# Fitting an antibody to a charged site on glutaredoxin

This site on glutaredoxin poses a mixed chemical problem: acidic and basic side chains crowd around a tyrosine on one helix, while nearby loops offer backbone groups and nonpolar patches. The binder facing it is an antibody Fv. All structures and binding outcomes here are computed, not measured.

Target: MNKMNIIMYTKNNCPNCMRAEFMFSACPTPVNIEKRNVDENEEHYEFLTKIMRSNTLPTFLVPDTHGSYEENGKMYEGYHGFEENLGRLQELLGL

Starting design: VH: QITLKESGPTLVKPTQTLTLTCTVSGFSLTSYDVHWIRQPPGKALEWLGVIFDDGYKDYNAAFMSRLTITKDNSKNQVVLTMNNMDPVDTATYYCARYERRKWQLDYWGQGTLVTVSS VL: DIQMTQSPSSLSASVGDRVTITCKASQDNDYEVAWYQQKPGKAPKLLIYDTSTRYTGVPDRFSGSGYGTDFTFTISSLQPEDIATYFCQQGGLTPATFGQGTKLEIK

Co-folded model of the target and the binder:
Amino acid sequence: MNKMNIIMYTKNNCPNCMRAEFMFSACPTPVNIEKRNVDENEEHYEFLTKIMRSNTLPTFLVPDTHGSYEENGKMYEGYHGFEENLGRLQELLGL
Amino acid sequence: QITLKESGPTLVKPTQTLTLTCTVSGFSLTSYDVHWIRQPPGKALEWLGVIFDDGYKDYNAAFMSRLTITKDNSKNQVVLTMNNMDPVDTATYYCARYERRKWQLDYWGQGTLVTVSS
Amino acid sequence: DIQMTQSPSSLSASVGDRVTITCKASQDNDYEVAWYQQKPGKAPKLLIYDTSTRYTGVPDRFSGSGYGTDFTFTISSLQPEDIATYFCQQGGLTPATFGQGTKLEIK
Repeated sequence: MNKMNIIMYTKNNCPNCMRAEFMFSACPTPVNIEKRNVDENEEHYEFLTKIMRSNTLPTFLVPDTHGSYEENGKMYEGYHGFEENLGRLQELLGL
Repeated sequence: QITLKESGPTLVKPTQTLTLTCTVSGFSLTSYDVHWIRQPPGKALEWLGVIFDDGYKDYNAAFMSRLTITKDNSKNQVVLTMNNMDPVDTATYYCARYERRKWQLDYWGQGTLVTVSS
Repeated sequence: DIQMTQSPSSLSASVGDRVTITCKASQDNDYEVAWYQQKPGKAPKLLIYDTSTRYTGVPDRFSGSGYGTDFTFTISSLQPEDIATYFCQQGGLTPATFGQGTKLEIK
């Protein structure tokens, strides 16, 4: 049984990031969440702002074979914002 | 001491091209993003665009067709070019530095008033 | 695009009054808010960043708070020199988004 790996971009003082983490922790399906805090790492800030062009946090990289981004040989699509993508995230997790 | 200063013409005729230069001191353009913002008399601040530390540019969609931002890192200059000026473009034009760790524009130039009239 | 809507658009108060200005973001993207003071003919001056942190040299009477889409700027005891227009700005990426401003006058 393979764990889904979701990358979550965060910042300090991010209530919607906490809400997302709560949802993932309550998920019965195994999910690995790799957090990337943009206030702690300039490379994460650069990727969020200049590559993904996201203006909201959290922003997710979700596994997608037709996605726009490659990480460690896997393809991902960017989901900008928790509330904007709540339904998509819940569907992905079988919630 | 961190400073930004806008310079260029104060009067432009309709249809002409405006060119403004922001000269910075006390920080490197390779380490900070610089934004251009304008304020029509008595009205709200209006974001025009940004040039990032690496030279990438992003523009307000409303101005994208006639706006160009460039820079010369070695001369400490950021240049705004706006084509086809109209009287509604009369405003005070500011350049400002974006500080990523504070997530806001922390230093502003004094601004330069540009009047567009015949 | 995110819009920042300030209220009120203008405000008249007496010296010593507590003044409150609000700013509402059109969506919650979790970026902090900055507040600026702008006197006539001058560039905006940063007062509050990171929603509640006073910038260096800013008097204690200025404060900010907020969460989600609702942000508040307060002057605890209005002084004559506080006559200005106050702007909020959603901190973050592009486009930089400013509120339309609140003009503050002394009665």

Numbering is sequential along each chain. Binder residues are marked HC (heavy chain) or LC (light chain), and unmarked residues are the target's.

## Candidate 1

Does HC Tyr56→Asp/LC Asn29→Arg/LC Tyr31→Glu leave binding better or worse than in the starting design?

Result: Much worse, as predicted. Beforehand, HC Tyr56 rests against Arg53, while LC Asn29 and LC Tyr31 hydrogen-bond to the backbone from Asn55 to Leu57. Charged replacements may suit these contacts poorly, but no reliable pose emerges to show how.

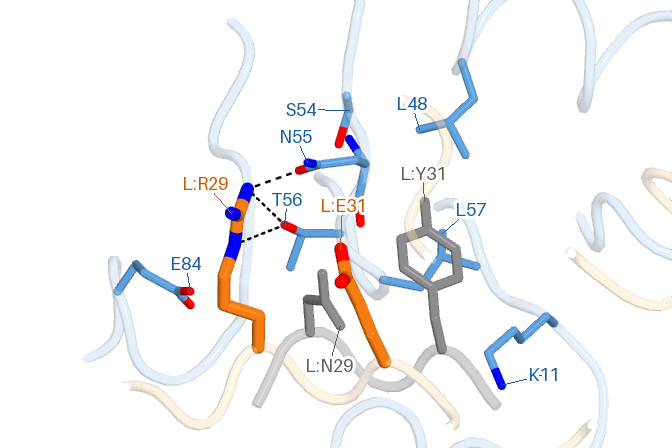
LC Asn29→Arg/LC Tyr31→Glu, with old side chains gray, new ones orange, and target residues including Asn55, Thr56 and Leu57 blue. Here and below, any dashes link polar atoms that lie close in one sampled model; the text counts only contacts that most of the models share.

## Candidate 2

Is HC Phe52→Trp/HC Arg100→Pro a gain, a loss or a wash?

Result: A large predicted loss. HC Phe52 originally lies against Lys50, and HC Arg100 touches Tyr45 and forms salt bridges with Glu42 and Glu46. Proline removes that charge and constrains CDR-H3, a plausible cost, although the new geometry is uncertain and the bulkier tryptophan may contribute.

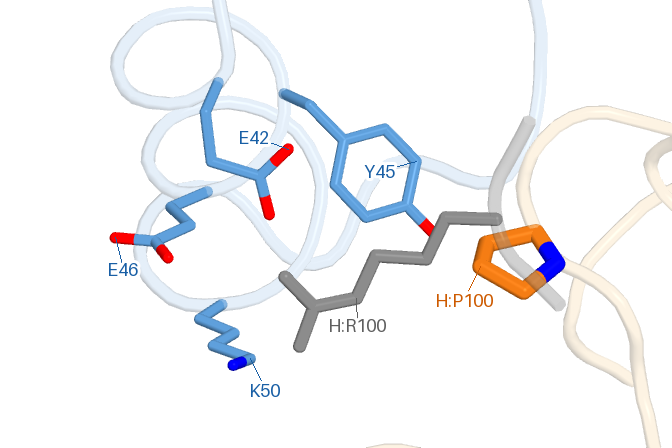
HC Arg100→Pro with Glu42, Tyr45, Glu46 and Lys50.

## Candidate 3

After HC Tyr56→Asp/HC Trp103→Leu/LC Gln27→His, does the binder attach better?

Result: No, it is expected to attach far less well. HC Trp103 covers Val38 and Tyr45 and hydrogen-bonds to Asp39, whereas leucine offers less surface and no side-chain donor. The ring against Arg53 also goes, while LC Gln27 has no stable contact to lose. The candidate cannot be placed confidently.

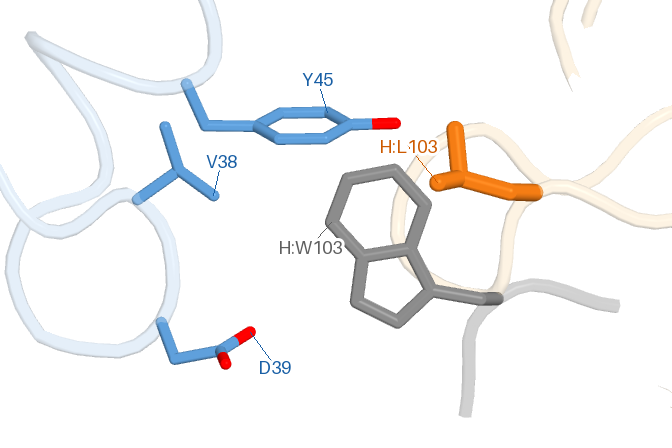
HC Trp103→Leu with Val38, Asp39 and Tyr45.

## Candidate 4

Suppose HC Arg100→Lys/LC Asp30→Ser/LC Asp50→Tyr were present: would this be a poorer binder?

Result: Yes, a far poorer one in the prediction. LC Asp30 fits against Cys14 and Asn16, bonding to the latter's backbone, and LC Asp50 grazes Asn13. With no trustworthy new pose, the cause is unclear, but keeping a positive charge at HC 100 is not enough here.

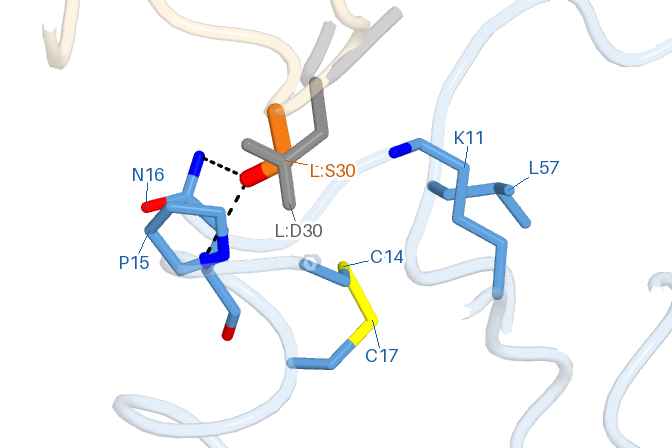
LC Asp30→Ser with Lys11, Cys14 and Asn16.

## Candidate 5

How is binding affected by LC Asn29→Ser/LC Tyr31→Phe/LC Thr94→Arg?

Result: Very negatively, as computed. Serine may be too short to reach the Asn55 backbone as LC Asn29 does, phenylalanine lacks tyrosine's hydroxyl, and arginine adds bulk where LC Thr94 only brushes Asn55. The pose is too uncertain to separate these possibilities.

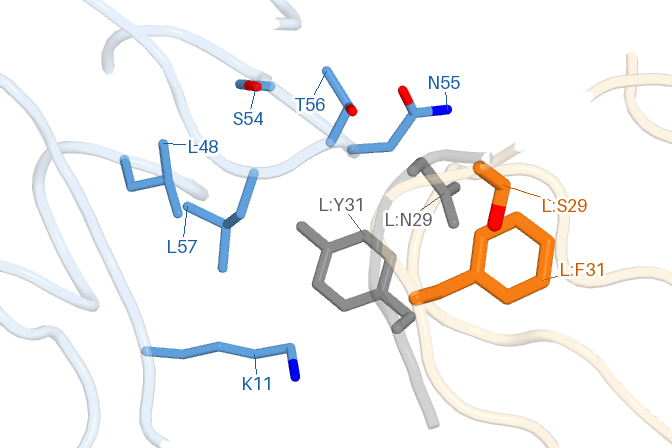
LC Asn29→Ser/LC Tyr31→Phe laid onto the earlier pose, with Asn55, Thr56 and Leu57.

## Candidate 6

Does HC Lys102→Leu/LC Tyr31→Phe leave binding better or worse?

Result: Better, by prediction, making this the best design so far. The LC 31 ring gives up its hydrogen bond to Thr56 but now meets Lys11 and Leu57 as well as Asn55 and Thr56, suggesting that nonpolar packing suits this spot. HC 102 makes no lasting contact either way, though it could help indirectly. Candidate 5's loss now seems more likely to stem from its other swaps.

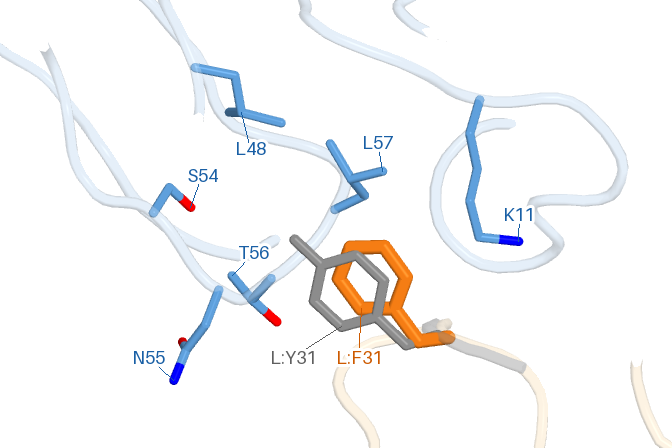
LC Tyr31→Phe with Lys11, Asn55, Thr56 and Leu57.

## Candidate 7

A quick check on HC Tyr56→Phe/LC Phe31→Met/LC Leu93→Asn: gain, loss or wash?

Result: A modelled loss. Flexible methionine replaces the flat ring against Lys11 and Leu57, polar asparagine replaces the leucine against Thr49 and Asn55, and HC 56 loses its hydroxyl near Arg53. Poorer packing is a reasonable guess, without a dependable structure to confirm it.

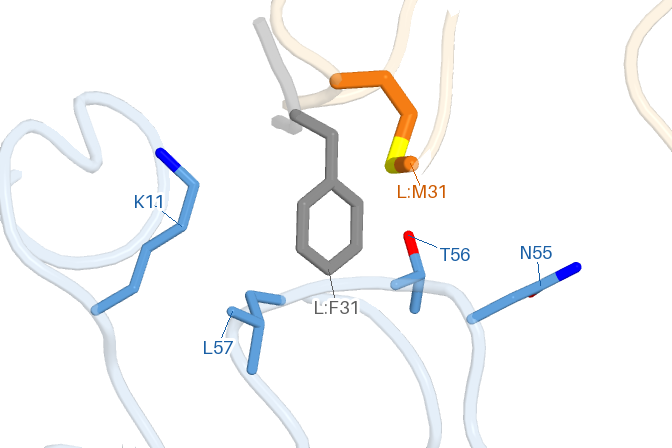
LC Phe31→Met laid onto the earlier pose, with Lys11, Asn55, Thr56 and Leu57.

## Candidate 8

Does the binder attach better after HC Leu105→Phe/LC Glu32→Gly/LC Pro95→Arg?

Result: Yes, it is predicted to, and all three swaps carry forward. None of the new residues contacts the target steadily. LC Glu32's salt bridge with Lys11 disappears, but LC Asp50 takes it over, and HC Asp53 no longer sits near the like-charged Glu46. The benefit may therefore come from rearrangement.

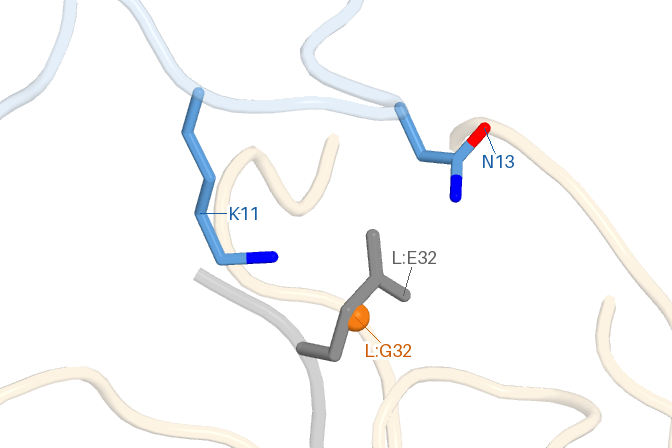
LC Glu32→Gly with Lys11 and Asn13.

## Candidate 9

Would HC Asp33→Gln/LC Tyr55→Phe make this a poorer binder?

Result: Yes, it is computed to be poorer. HC Gln33 gains a hydrogen bond to Tyr45, while LC 55 stays out of steady contact. Elsewhere, HC Trp103 loses its bond to Asp39 and LC Phe31 leaves Asn55, which may outweigh the gain.

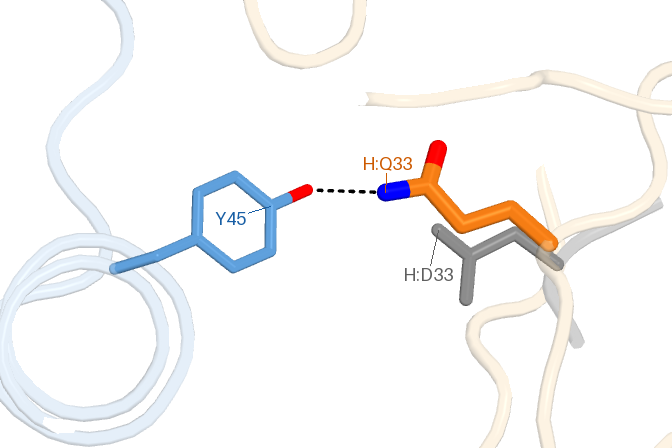
HC Asp33→Gln with Tyr45.

## Candidate 10

How does LC Phe31→Arg/LC Asp50→Ser/LC Leu93→Ile affect binding?

Result: Predicted binding falls sharply. Lys11 loses both its neighboring ring and its acidic partner, and may be repelled by the arginine. Isoleucine also changes the shape presented to Thr49. These are inferences from the old contacts, since the new pose is unresolved.

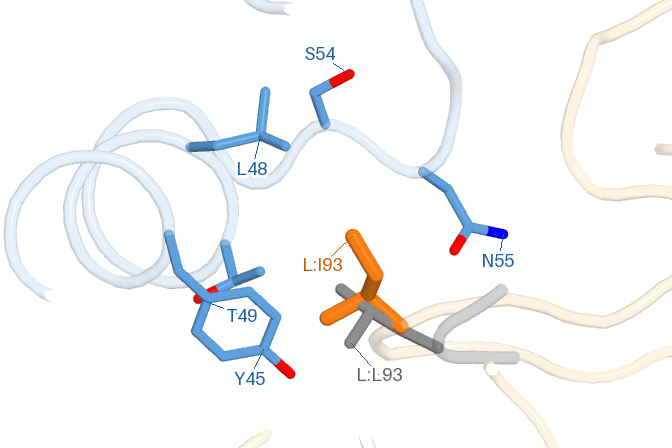
LC Leu93→Ile with Tyr45, Thr49 and Asn55.

## Candidate 11

With LC Asp28→Glu/LC Phe31→Asn/LC Leu93→Arg, is binding better or worse than in the best design so far?

Result: Worse, as modelled. LC Asn31 trades broad ring packing for a hydrogen bond to the Asn55 backbone. LC Arg93 pairs with Glu46 but approaches Lys50, and LC Glu28 keeps a salt bridge with Arg19 but approaches Glu83. On this mixed surface, repulsion may offset attraction.

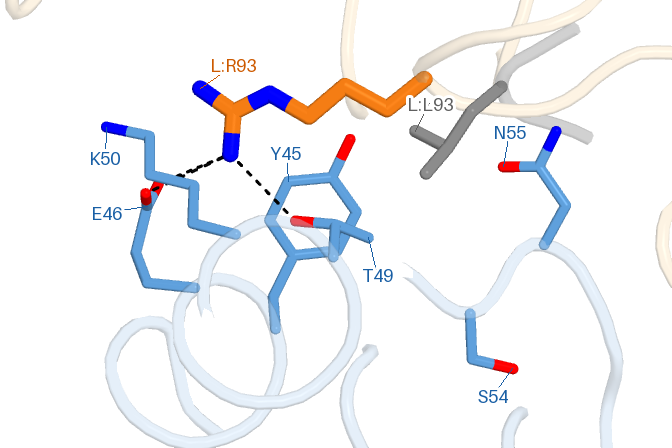
LC Leu93→Arg with Glu46, Thr49 and Lys50.

## Candidate 12

Gain, loss or wash for HC Arg100→Ile/LC Asn29→Phe/LC Leu93→Thr?

Result: A computed loss. HC Ile100 keeps the Tyr45 contact and adds Thr49, LC Thr93 bonds to Ser54 instead of Asn55, and LC 29, which only skims the target at this stage, remains peripheral. HC Trp103 loses its bond to Asp39, but the contacts give no clear explanation.

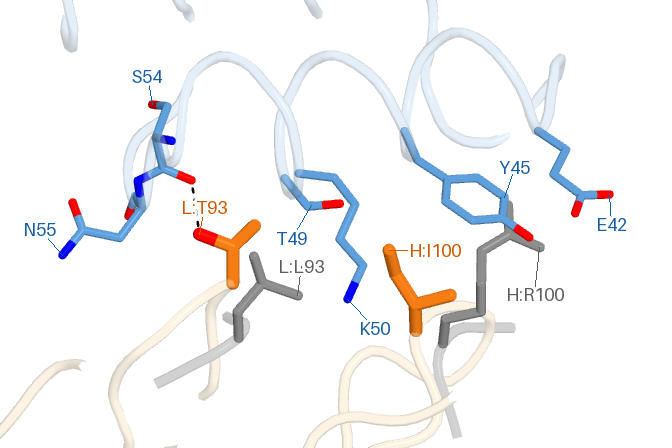
LC Leu93→Thr/HC Arg100→Ile with Tyr45, Thr49 and Ser54.

## Candidate 13

Does HC Asp54→Glu/HC Arg100→Ser/LC Asp50→Gly help the binder attach?

Result: No, predicted attachment is far weaker. Glycine cannot keep LC Asp50's salt bridge with Lys11, serine offers Tyr45 much less surface than arginine, and lengthening HC Asp54 may disturb its pairing with Arg53. No convincing pose shows which matters most.

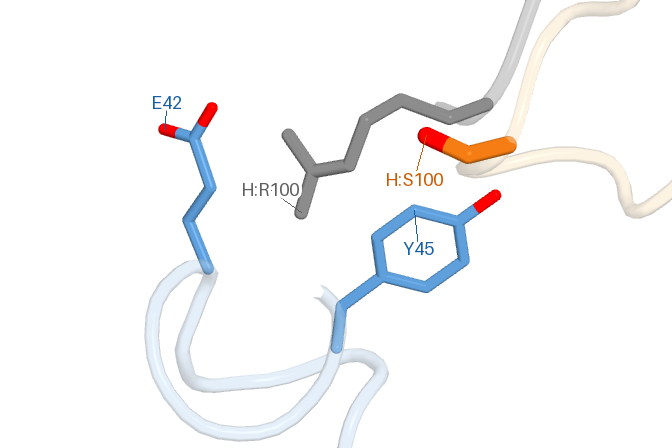
HC Arg100→Ser with Glu42 and Tyr45.

## Candidate 14

Suppose the design carried HC Phe52→Trp/HC Arg100→Pro/HC Phe105→Leu: would it bind more poorly?

Result: Yes, far more poorly by prediction. HC Trp52 gains contact with Thr49 and Lys50, HC Pro100 still meets Tyr45, and HC 105 remains without a stable partner. However, HC Asp54 loses Arg53 and HC Asp53 again nears Glu46, so poorer charge pairing may contribute.

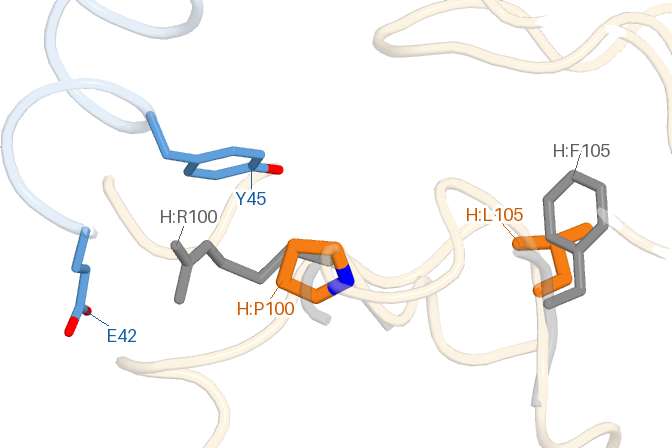
HC Arg100→Pro/HC Phe105→Leu with Glu42 and Tyr45.

## Candidate 15

How is binding affected by HC Asp33→Gln/HC Arg101→Glu/LC Val33→Ser?

Result: Positively, as modelled, and this becomes the best design so far. HC Gln33 adds a hydrogen bond to Tyr45, while the other two positions have no steady contacts before or after. The pose shifts, bringing HC Phe52 onto Thr49 and Lys50 and breaking HC Asp54's pairing with Arg53. Candidate 9 has the same glutamine bond yet fares worse, so the accompanying swaps appear to matter.

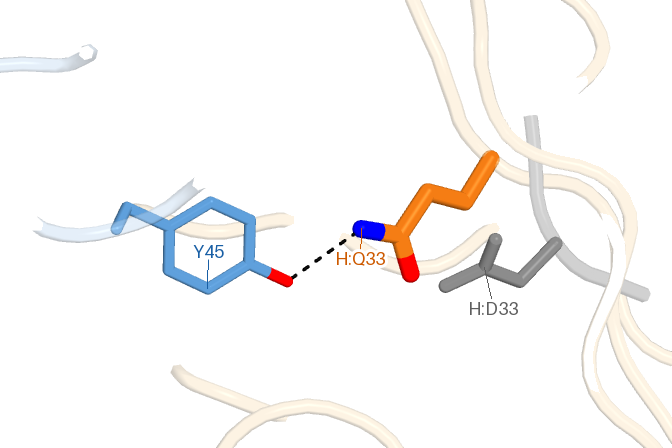
HC Asp33→Gln with Tyr45.

## Candidate 16

Does HC Arg100→Pro/LC Asn29→Ile/LC Arg95→Pro leave binding better or worse?

Result: Worse, as predicted. In the best design so far, HC Arg100 bonds to Glu42 and the Val38 backbone, LC Asn29 again holds the backbone of Asn55 and Leu57, and LC Arg95 bonds to Arg53 and Asn55. All these bonds vanish as the pose shifts, probably explaining the decline, although HC Pro100 still touches Tyr45.

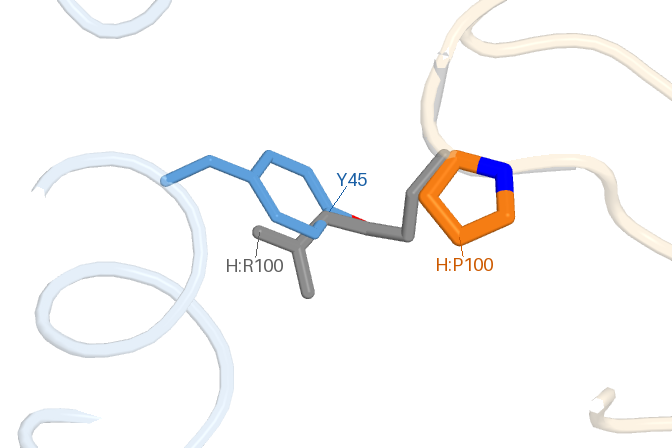
HC Arg100→Pro with Tyr45, the old binder laid onto the new pose.

## The resulting design

Candidate 15 is the overall best, combining its swaps with those of candidates 6 and 8. It is predicted to bind far better than the start, with moderate confidence in the modelled interface.

Final design: VH: QITLKESGPTLVKPTQTLTLTCTVSGFSLTSYQVHWIRQPPGKALEWLGVIFDDGYKDYNAAFMSRLTITKDNSKNQVVLTMNNMDPVDTATYYCARYERELWQFDYWGQGTLVTVSS VL: DIQMTQSPSSLSASVGDRVTITCKASQDNDFGSAWYQQKPGKAPKLLIYDTSTRYTGVPDRFSGSGYGTDFTFTISSLQPEDIATYFCQQGGLTRATFGQGTKLEIK

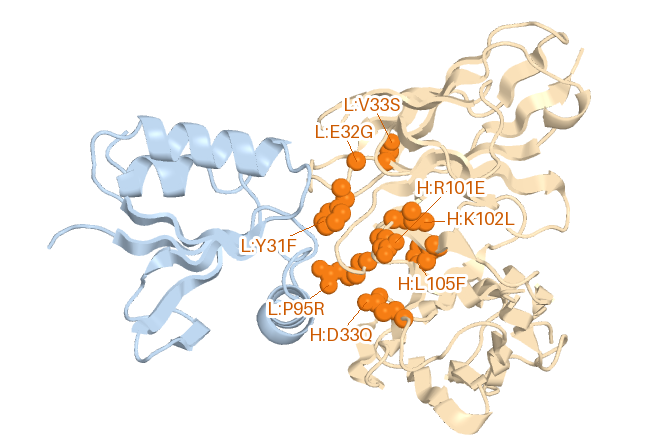
The whole final complex, with the target pale blue, the binder pale orange, and side chains that differ from the start as orange spheres.

## What this target wants

Along the helix, the predictions favor broad side chains around Tyr45: aromatic HC Phe52 and HC Trp103, plus HC Arg100, whose charge also reaches Glu42. HC Gln33 supplies a hydrogen bond, while acidic HC Asp54 and HC Asp58 pair with Lys50 and Arg53, respectively.

At the loops, they favor a nonpolar ring at LC 31 against Lys11 and Leu57, and leucine at LC 93 against Tyr45, Leu48 and Leu57. Polar LC Asn29, LC Asp30 and LC Arg95 hydrogen-bond to the target's backbone.

They disfavor combinations that replace HC Arg100, remove the rings at LC 31 or HC 103, take away LC Asp50, or put new charges beside like ones. Because every candidate combines swaps, these preferences are inferences, and positions without direct contacts may matter by shaping the pose.